Mutating a minibinder against an archaeal DUF4258 protein

The surface covered by this 69-residue minibinder mixed charged side chains, many of them arginines, with exposed tyrosines and a histidine. It ran across the helices, strands and loops of the target, a DUF4258 domain-containing protein from Archaea. All structures here were predicted, and every effect reflects a model's rating of the interface rather than a measurement.

Target sequence: MKNAQEKYLEGLKRKLATYTKKDIQFNEPHFTQQMIMREGKKKEVIYHLLNPEKLVYAYKQEGKYGDTVHSLHFKVNEVRTLRLPVIFDRNNKKSLYILTYIMRYRSWQNMIKKKDEY

Starting binder sequence: SRERRRILEALEEAYNAVADAQAELPIGNIPPAYSSLSTYGNYSPELKELDARMERIMQELRAMIRELQ

Predicted complex (target, then binder):
């Protein structure tokens, strides 16, 4: 039986599969500034969002205006994990709104472990 | 070496902690009006300076990590 996190990830992957490139909106200019500083590429971000096989961890939290923010974690390689906080379908429009670009060094498993210690 | 790996992991943890703290600033993580027009400029000069300081620390940590890898 799959645990709650695995079911959540599967649901996120299915939901992500319903979007196309035209649906993706970035929080500009902030997103691109952060991405460039982390030496990221927008094509790679779009690829992971639309082909979410590397989505390995996620959590949600209530945003400032009552929106649900999903922090998606993509395993880029053995050393790096890309965190993308997103909002689905804001303002009742088909959209995937990307808040910022965060590049991390530790594995997604360490993030789960730290949360569970409290 | 085992010592090098431990130092590298500690530096990576420090980088992640600063990145997480920076992500909590209202400059970059929660768009106030869902606008891409940079309404973040409403944040105080103190928060903007703190963001810049965190960025400089992260770049130094990244440089150290790269030297050890």
């Amino acid at each position: 039986m799959k645990n709650a996190q695995e079911k959540y990830l599967e649901g996120l992957k299915r939901k992500l599969a319903t979007y196309t490139k035209k649906d993706i909106q970035f929080n500009e200019p902030h997103f691109t500034q952060q991405m460039i500083m982390r030496e990221g590429k927008k094509k790679e971000v779009i690829y992971h969002l639309l082909n979410p096989e590397k989505l390995v961890y996620a959590y949600k939290q209530e945003g400032k205006y009552g929106d649900t923010v999903h922090s998606l974690h993509f395993k880029v390689n053995e050393v790096r994990t890309l965190r993308l906080p997103v909002i689905f379908d804001r303002n009742n429009k088909k959209s995937l709104y990307i808040l910022t670009y965060i590049m991390r060094y530790r594995s997604w498993q360490n993030m789960i472990k730290k949360k569970d210690e409290y | 070496s085992r010592e090098r790996r431990r130092i590298l992991e500690a530096l990576e943890e420090a980088y992640n902690a600063v990145a997480d703290a920076q992500a909590e600033l209202p400059i970059g993580n929660i768009p106030p009006a869902y606008s891409s027009l940079s309404t973040y400029g409403n944040y105080s000069p103190e928060l903007k300076e703190l963001d810049a300081r965190m960025e400089r620390i992260m770049q130094e940590l990244r440089a150290m990590i790269r030297e050890l890898q």

The binder had two helices joined by a long loop. On the first helix, Glu12 and Tyr15 rested against target Tyr105, Asp20 paired with target Arg83 and Arg104, and Gln22 hydrogen-bonded to target Arg38. The loop laid Pro31, Tyr34 and Tyr40 on the target, while the second helix formed salt bridges with target Arg38 and Glu39. A script chose the mutations, applying each trial to the best design so far.

In trial 1, Ser38Asp lowered computed binding. Binder Ser38 sat in the loop without a lasting target contact, and the model could not place the variant reliably. The contacts did not explain the loss.

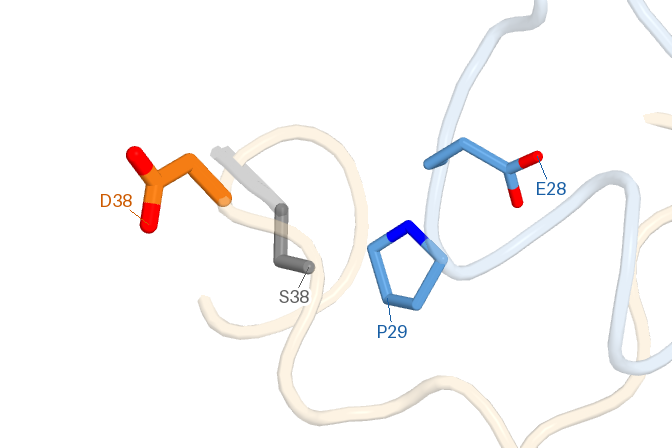
Ser38Asp is overlaid on the earlier pose, with the old side chain in gray, the new one in orange and target Glu28 and Pro29 in blue. Here and below, any dashes link polar atoms that lie close in one sampled model; the description keeps to bonds found in a majority of the models.

Trial 2, Gln22Tyr+Tyr34Val, was expected to give a weaker binder. Gln22 had bonded to target Arg38, while Tyr34 had touched target Tyr65, Asp67 and Arg90 and hydrogen-bonded to that aspartate. The new pose was uncertain. Either added bulk at 22 or the missing ring and hydroxyl at 34 could have been responsible.

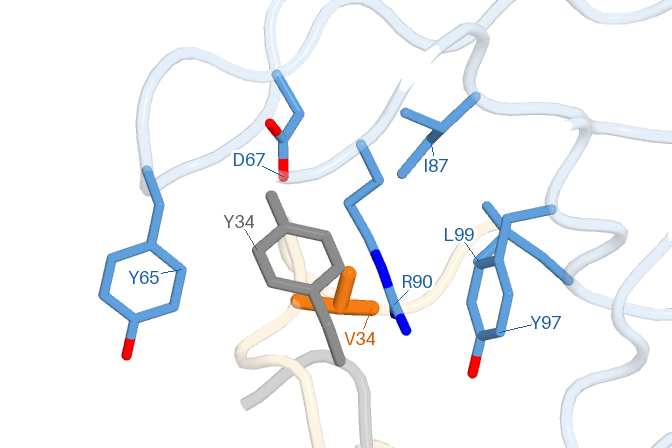
Tyr34Val is shown with target Tyr65, Asp67 and Arg90.

Trial 3 made Tyr40Phe, and computed binding stayed about level. The loop tyrosine had leaned on target His30, whereas phenylalanine only grazed target Asn27. Binder Tyr34 also lost its hydrogen bond to target Asp67, suggesting that neither lost contact was essential. The mutation was not kept.

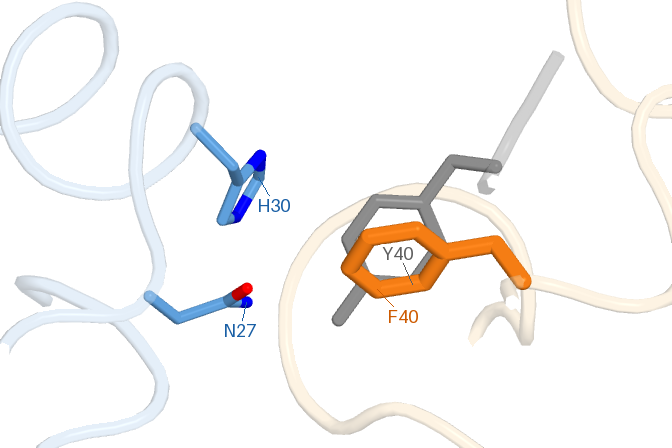
Tyr40Phe is shown beside target Asn27 and His30.

With Glu12Gln in trial 4, the design was less likely to bind, by the model. Glu12 had lain against target Tyr105, and glutamine offered a similar shape without the charge. No dependable pose emerged, leaving the cause unclear.

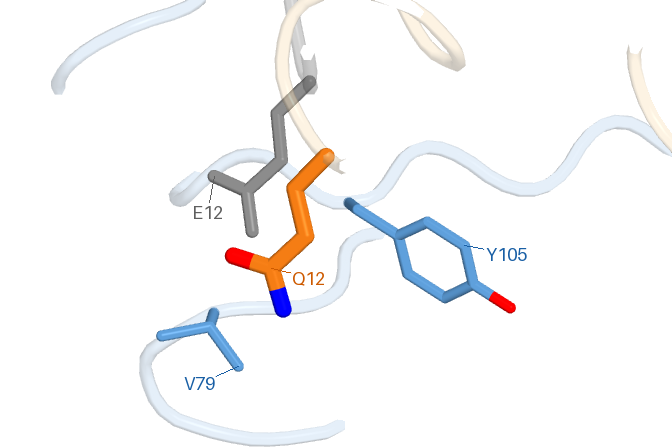
Glu12Gln appears with target Val79 and Tyr105.

Trial 5 introduced Asp20Ser+Pro31Asp, and computed binding fell sharply. Serine could not reproduce the salt bridges from Asp20 to target Arg83 and Arg104, and aspartate put a charge where Pro31 had met the largely nonpolar target Tyr97 and Leu99. Both were plausible costs, but the variant's placement was unresolved.

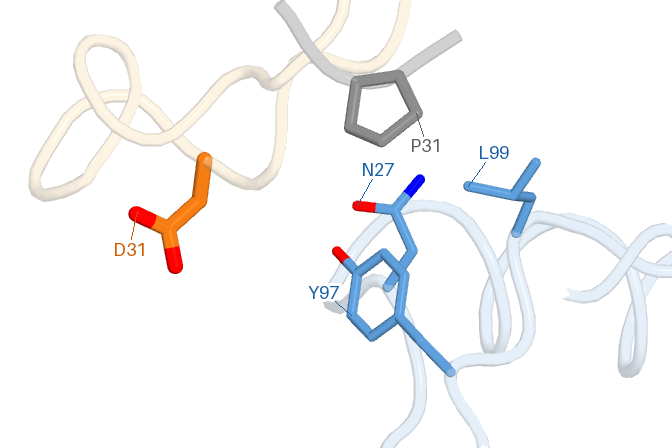
Pro31Asp is overlaid on the earlier pose near target Asn27, Tyr97 and Leu99.

Trial 6, Asn29Gly+Gln69Ile, gave what was expected to be a weaker binder. Asn29, ending the first helix, had only brushed target Leu99 and Thr100, and the terminal Gln69 had scarcely reached target Val79. Such light contacts did not explain why the model lost confidence in the pose.

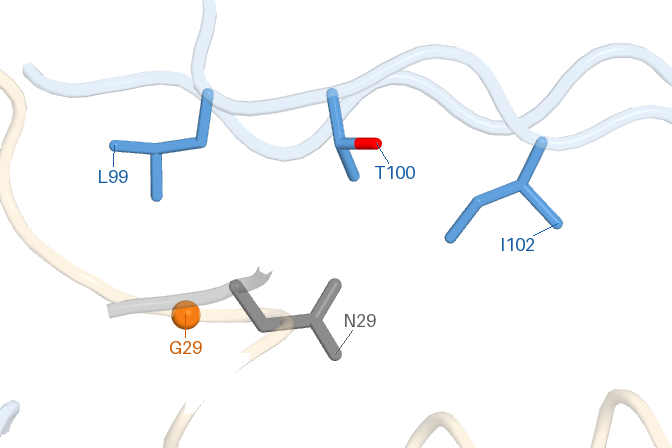
Asn29Gly is shown with target Leu99, Thr100 and Ile102.

In trial 7, Glu12Asp+Tyr15Pro made binding far less likely, by the model. Both original residues had pressed against target Tyr105, and the variant found no convincing position. Proline removes the aromatic ring and tends to break helices, making it a reasonable suspect, although the shorter acid at 12 may have contributed.

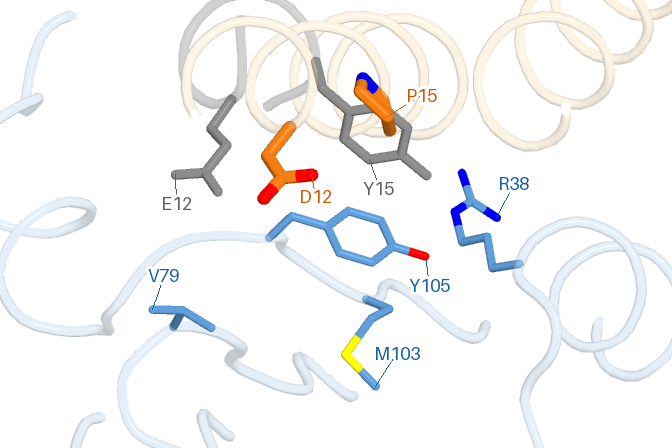
Glu12Asp+Tyr15Pro appears with target Arg38, Val79, Met103 and Tyr105.

Trial 8 combined Asn16His+Ile30Thr, and computed binding went down steeply. Asn16, on the first helix, had contacted target Arg104 and hydrogen-bonded to the backbone of target Tyr105, while loop residue Ile30 had no consistent partner. Histidine may have fitted that backbone bond poorly, but the pose was unreliable and neither mutation was tested alone.

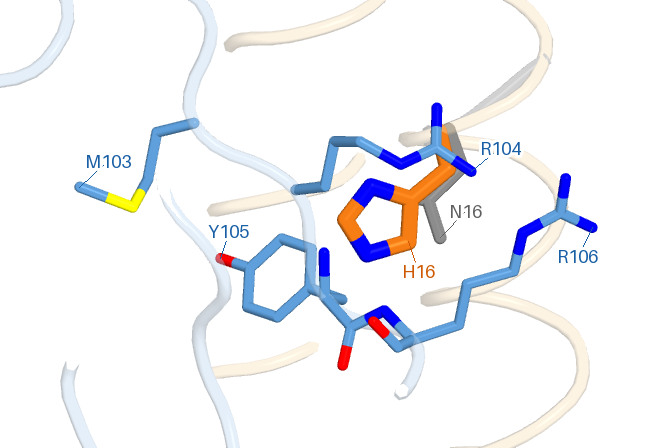
Asn16His is overlaid on the earlier pose beside target Arg104 and Tyr105.

In trial 9, Asn16Met+Arg62Asn reduced computed binding. Methionine lacked the amide through which Asn16 could bond to the target backbone. Replacing Arg62 on the second helix removed a charge close to target Arg80, but also its salt bridge to target Glu39. With no trustworthy pose, either loss remained a possible cause.

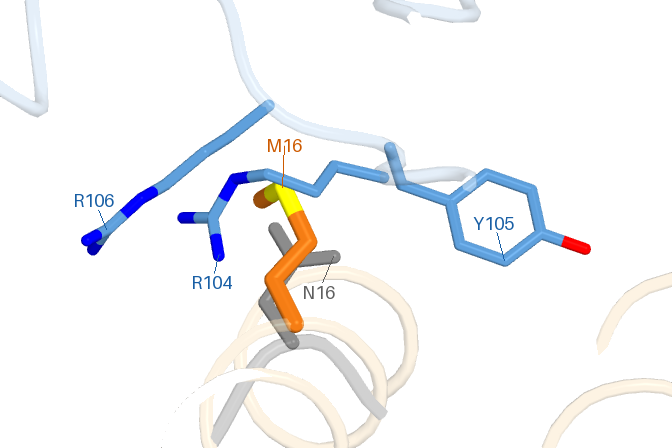
Asn16Met is overlaid on the earlier pose near target Arg104, Tyr105 and Arg106.

Trial 10 made Pro26Asp, and computed binding rose sharply. Pro26, late in the first helix, had made no persistent target contact, whereas aspartate nestled against target His30 and Thr100 and hydrogen-bonded to both. The binder also shifted: its Ala23 met target Ile102, and its Glu24 and Ile27 reached target Gln61. In exchange, binder Gly28 lost a backbone bond to His30, and Pro31 left target Tyr97 and Leu99. The gain probably reflected the new polar anchor, perhaps helped by removing proline from a helix. This became the best design so far.

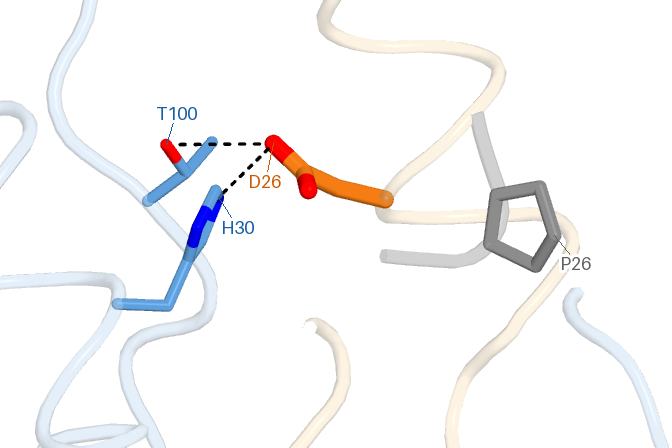
Pro26Asp is shown with target His30 and Thr100, with the old binder overlaid on the new pose.

Trial 11, Gln22Ser, was expected to yield a stronger binder. Serine preserved the hydrogen bond to target Arg38 with a shorter side chain. Binder Met58 now touched that arginine too, and Asp26 gained a bond to target Gln34, suggesting that the smaller residue let its neighbours settle closer. Binder Arg62 lost a bond to the backbone of target Met37 and lay near the like charge of target Arg80. The mutation was carried forward with Pro26Asp.

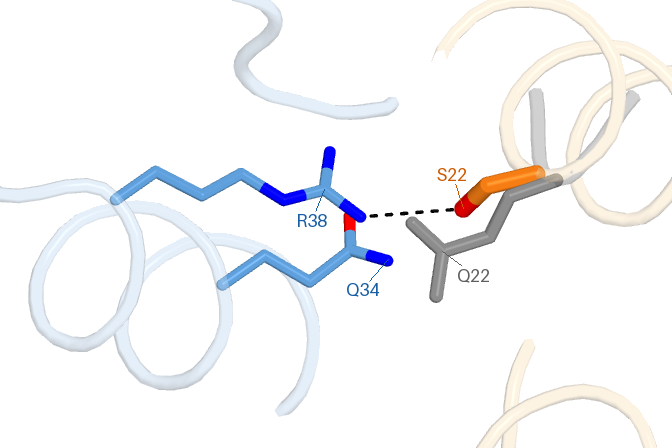
Gln22Ser appears beside target Gln34 and Arg38.

In trial 12, Tyr40Phe left computed binding essentially unchanged. Both rings rested on target His30, so the hydroxyl again seemed dispensable. The best design so far retained tyrosine.

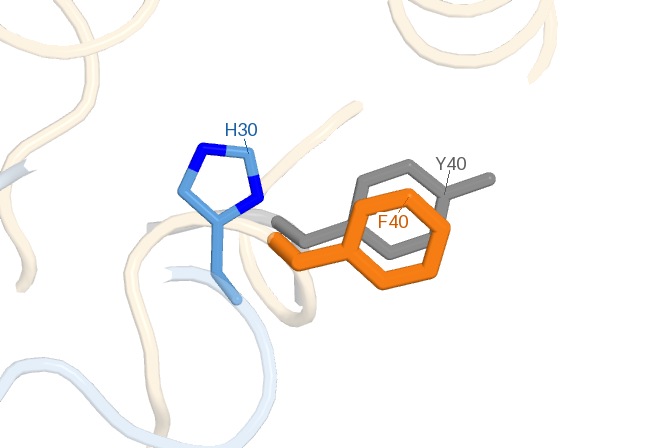
Tyr40Phe is shown with target His30.

With Asp26Arg in trial 13, binding became much less likely, by the model. Arginine still touched target His30 and Thr100 and bonded to the histidine, but lost the hydrogen bonds to target Gln34 and Thr100. Binder Ser22 also let go of target Arg38. The site appeared to suit a short hydrogen-bond acceptor better than a long, positive donor.

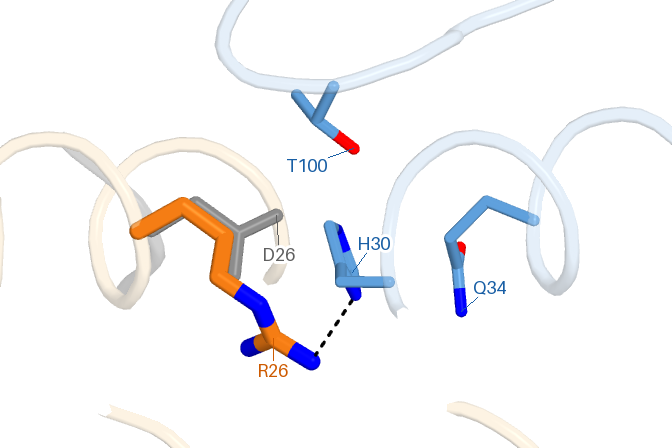
Asp26Arg appears with target His30, Gln34 and Thr100.

Trial 14 made Glu12Gln, and computed binding held steady. Glutamine lay against target Tyr105 just as glutamate had, and was not adopted. The same mutation had hurt the starting design, so its effect seemed to depend on the rest of the interface.

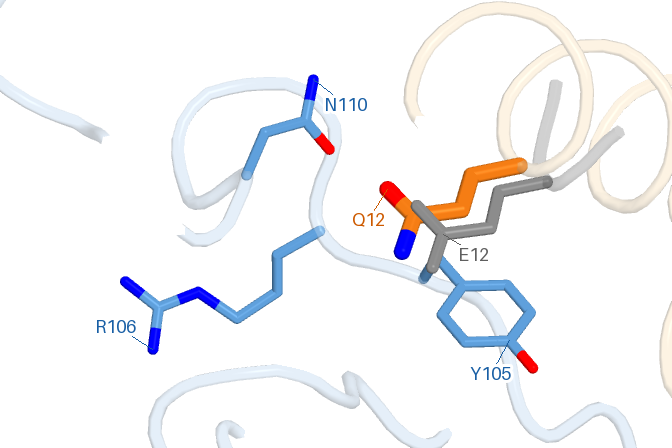
Glu12Gln is shown near target Tyr105, Arg106 and Asn110.

Trial 15, Glu55Lys+Ile65Val, was expected to produce a much weaker binder. On the second helix, lysine kept Glu55's contact with target Met37 but lost the salt bridge to target Arg38, and the shorter valine no longer held contact with target Tyr105. Binder Ser22 and Asp26 lost their bonds to target Arg38 and Gln34, respectively. A new salt bridge from binder Glu24 to target Arg83 evidently did not compensate.

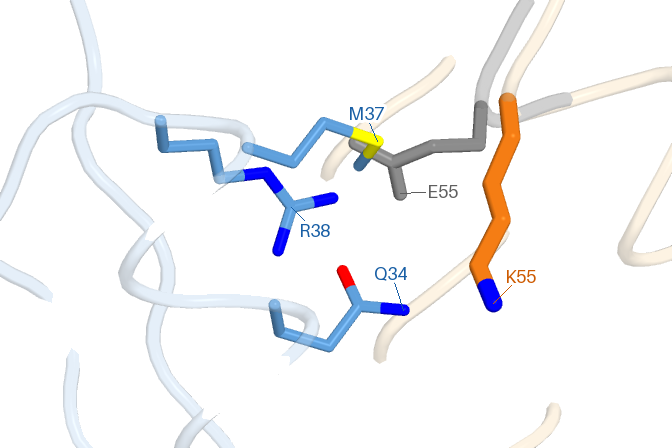
Glu55Lys appears beside target Gln34, Met37 and Arg38.

In trial 16, Glu12Gln+Ser22Trp sent computed binding far down. Glu12 had touched target Tyr105 and Ser22 had bonded to target Arg38, but the variant could not be positioned with confidence. Since Glu12Gln alone had been neutral in this design, suspicion fell on the tryptophan.

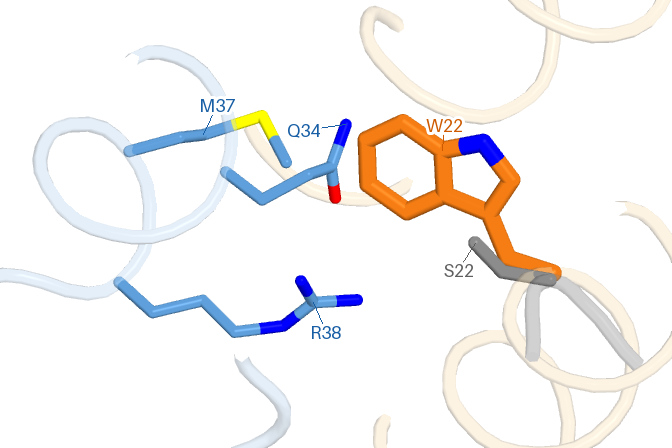
Ser22Trp from the double mutant is shown with target Gln34, Met37 and Arg38.

Trial 17 tested Ser22Trp alone, and the design was far less likely to bind, by the model. Tryptophan spread across target Gln34, Met37 and Arg38 but lacked serine's hydrogen bond. Binder Glu55 and Met58 lost their interactions with target Arg38, and Asp26 lost its bond to target Gln34. The large ring apparently made its own contacts by displacing more useful ones.

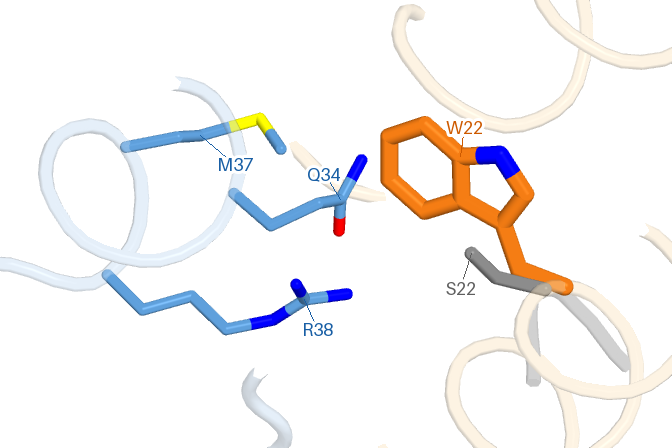
Ser22Trp appears with target Gln34, Met37 and Arg38.

Trial 18 introduced Ala23Thr+Glu55Tyr, and computed binding dropped heavily. Threonine kept alanine's contact with target Ile102 and added target Arg83, while tyrosine stayed on target Met37 without the salt bridge to target Arg38. Binder Ser22, Asp26 and Ile27 lost their links to target Arg38, Gln34 and Pro85, respectively. The resemblance to trial 15 suggested that the acid at 55 mattered, though neither trial isolated it.

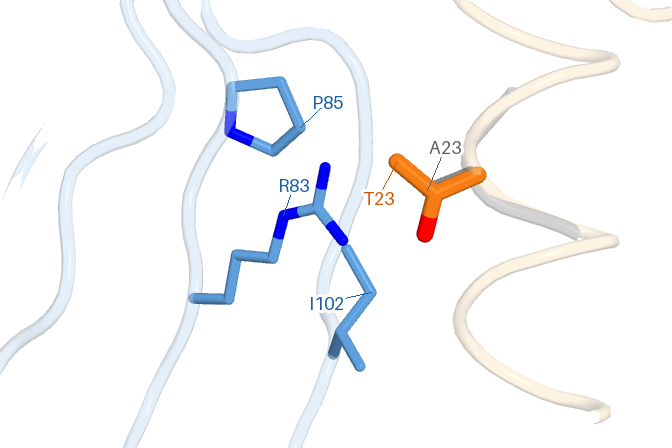
Ala23Thr is shown beside target Arg83, Pro85 and Ile102.

In trial 19, Ala33Glu+Leu47Gln raised computed binding. Like alanine before it, the loop glutamate touched target Arg90 and Asn91, although it brought a negative charge near target Asp67. Position 47, on the second helix, had no stable target contact before or after. Binder Tyr34 settled against target Asn91 and gained hydrogen bonds to it, while Ala23 left target Ile102 and Asp26 lost its close fit against target His30 and its bond to target Gln34. A better seated loop may have outweighed those losses, but neither mutation could be credited alone. Both were kept.

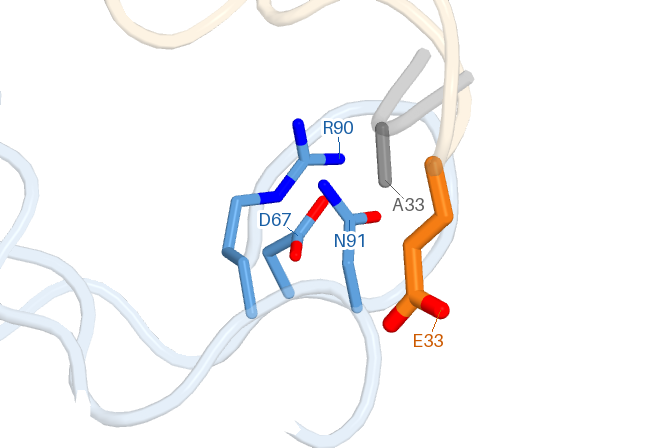
Ala33Glu appears with target Asp67, Arg90 and Asn91.

The best design overall carried Gln22Ser+Pro26Asp+Ala33Glu+Leu47Gln. It was expected to be a much stronger binder than the starting design, and its interface was predicted with confidence.

Final binder sequence: SRERRRILEALEEAYNAVADASAELDIGNIPPEYSSLSTYGNYSPEQKELDARMERIMQELRAMIRELQ

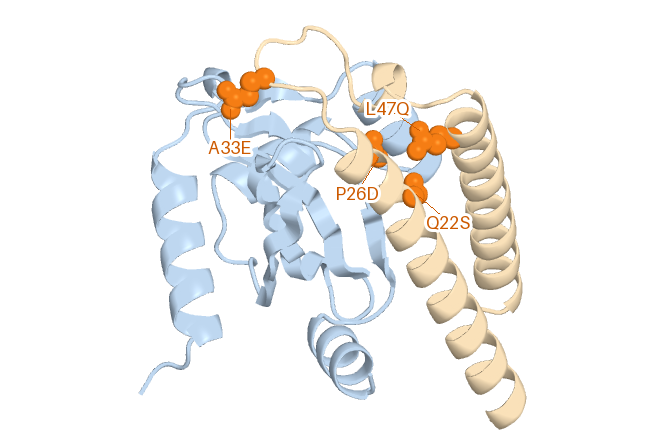
The final complex shows the target in pale blue, the binder in pale orange and the mutated side chains as orange spheres.

Against this target, the predictions most clearly favored a short acid at binder position 26, bonding to target His30, and a small polar residue at 22, bonding to target Arg38 while leaving room for binder Glu55 and Met58. The favored design also matched charges: binder Glu12, Glu13 and Asp20 faced the basic target residues Arg83, Arg104, Arg106 and Lys114, while binder Arg62 and Arg66 paired with target Glu39. Target Tyr105 was met by an aromatic ring at 15, a nonpolar side chain at 65 and an amide at 16 that bonded to its backbone. The loop held target Arg90 and Asn91 through Glu33 and Tyr34, and accepted either tyrosine or phenylalanine at 40.

The predictions disfavored bulk at 22 and arginine at 26. On the less certain evidence of paired mutations, they also argued against removing the acids at 20 and 55, replacing Asn16, or putting proline in the middle of the first helix.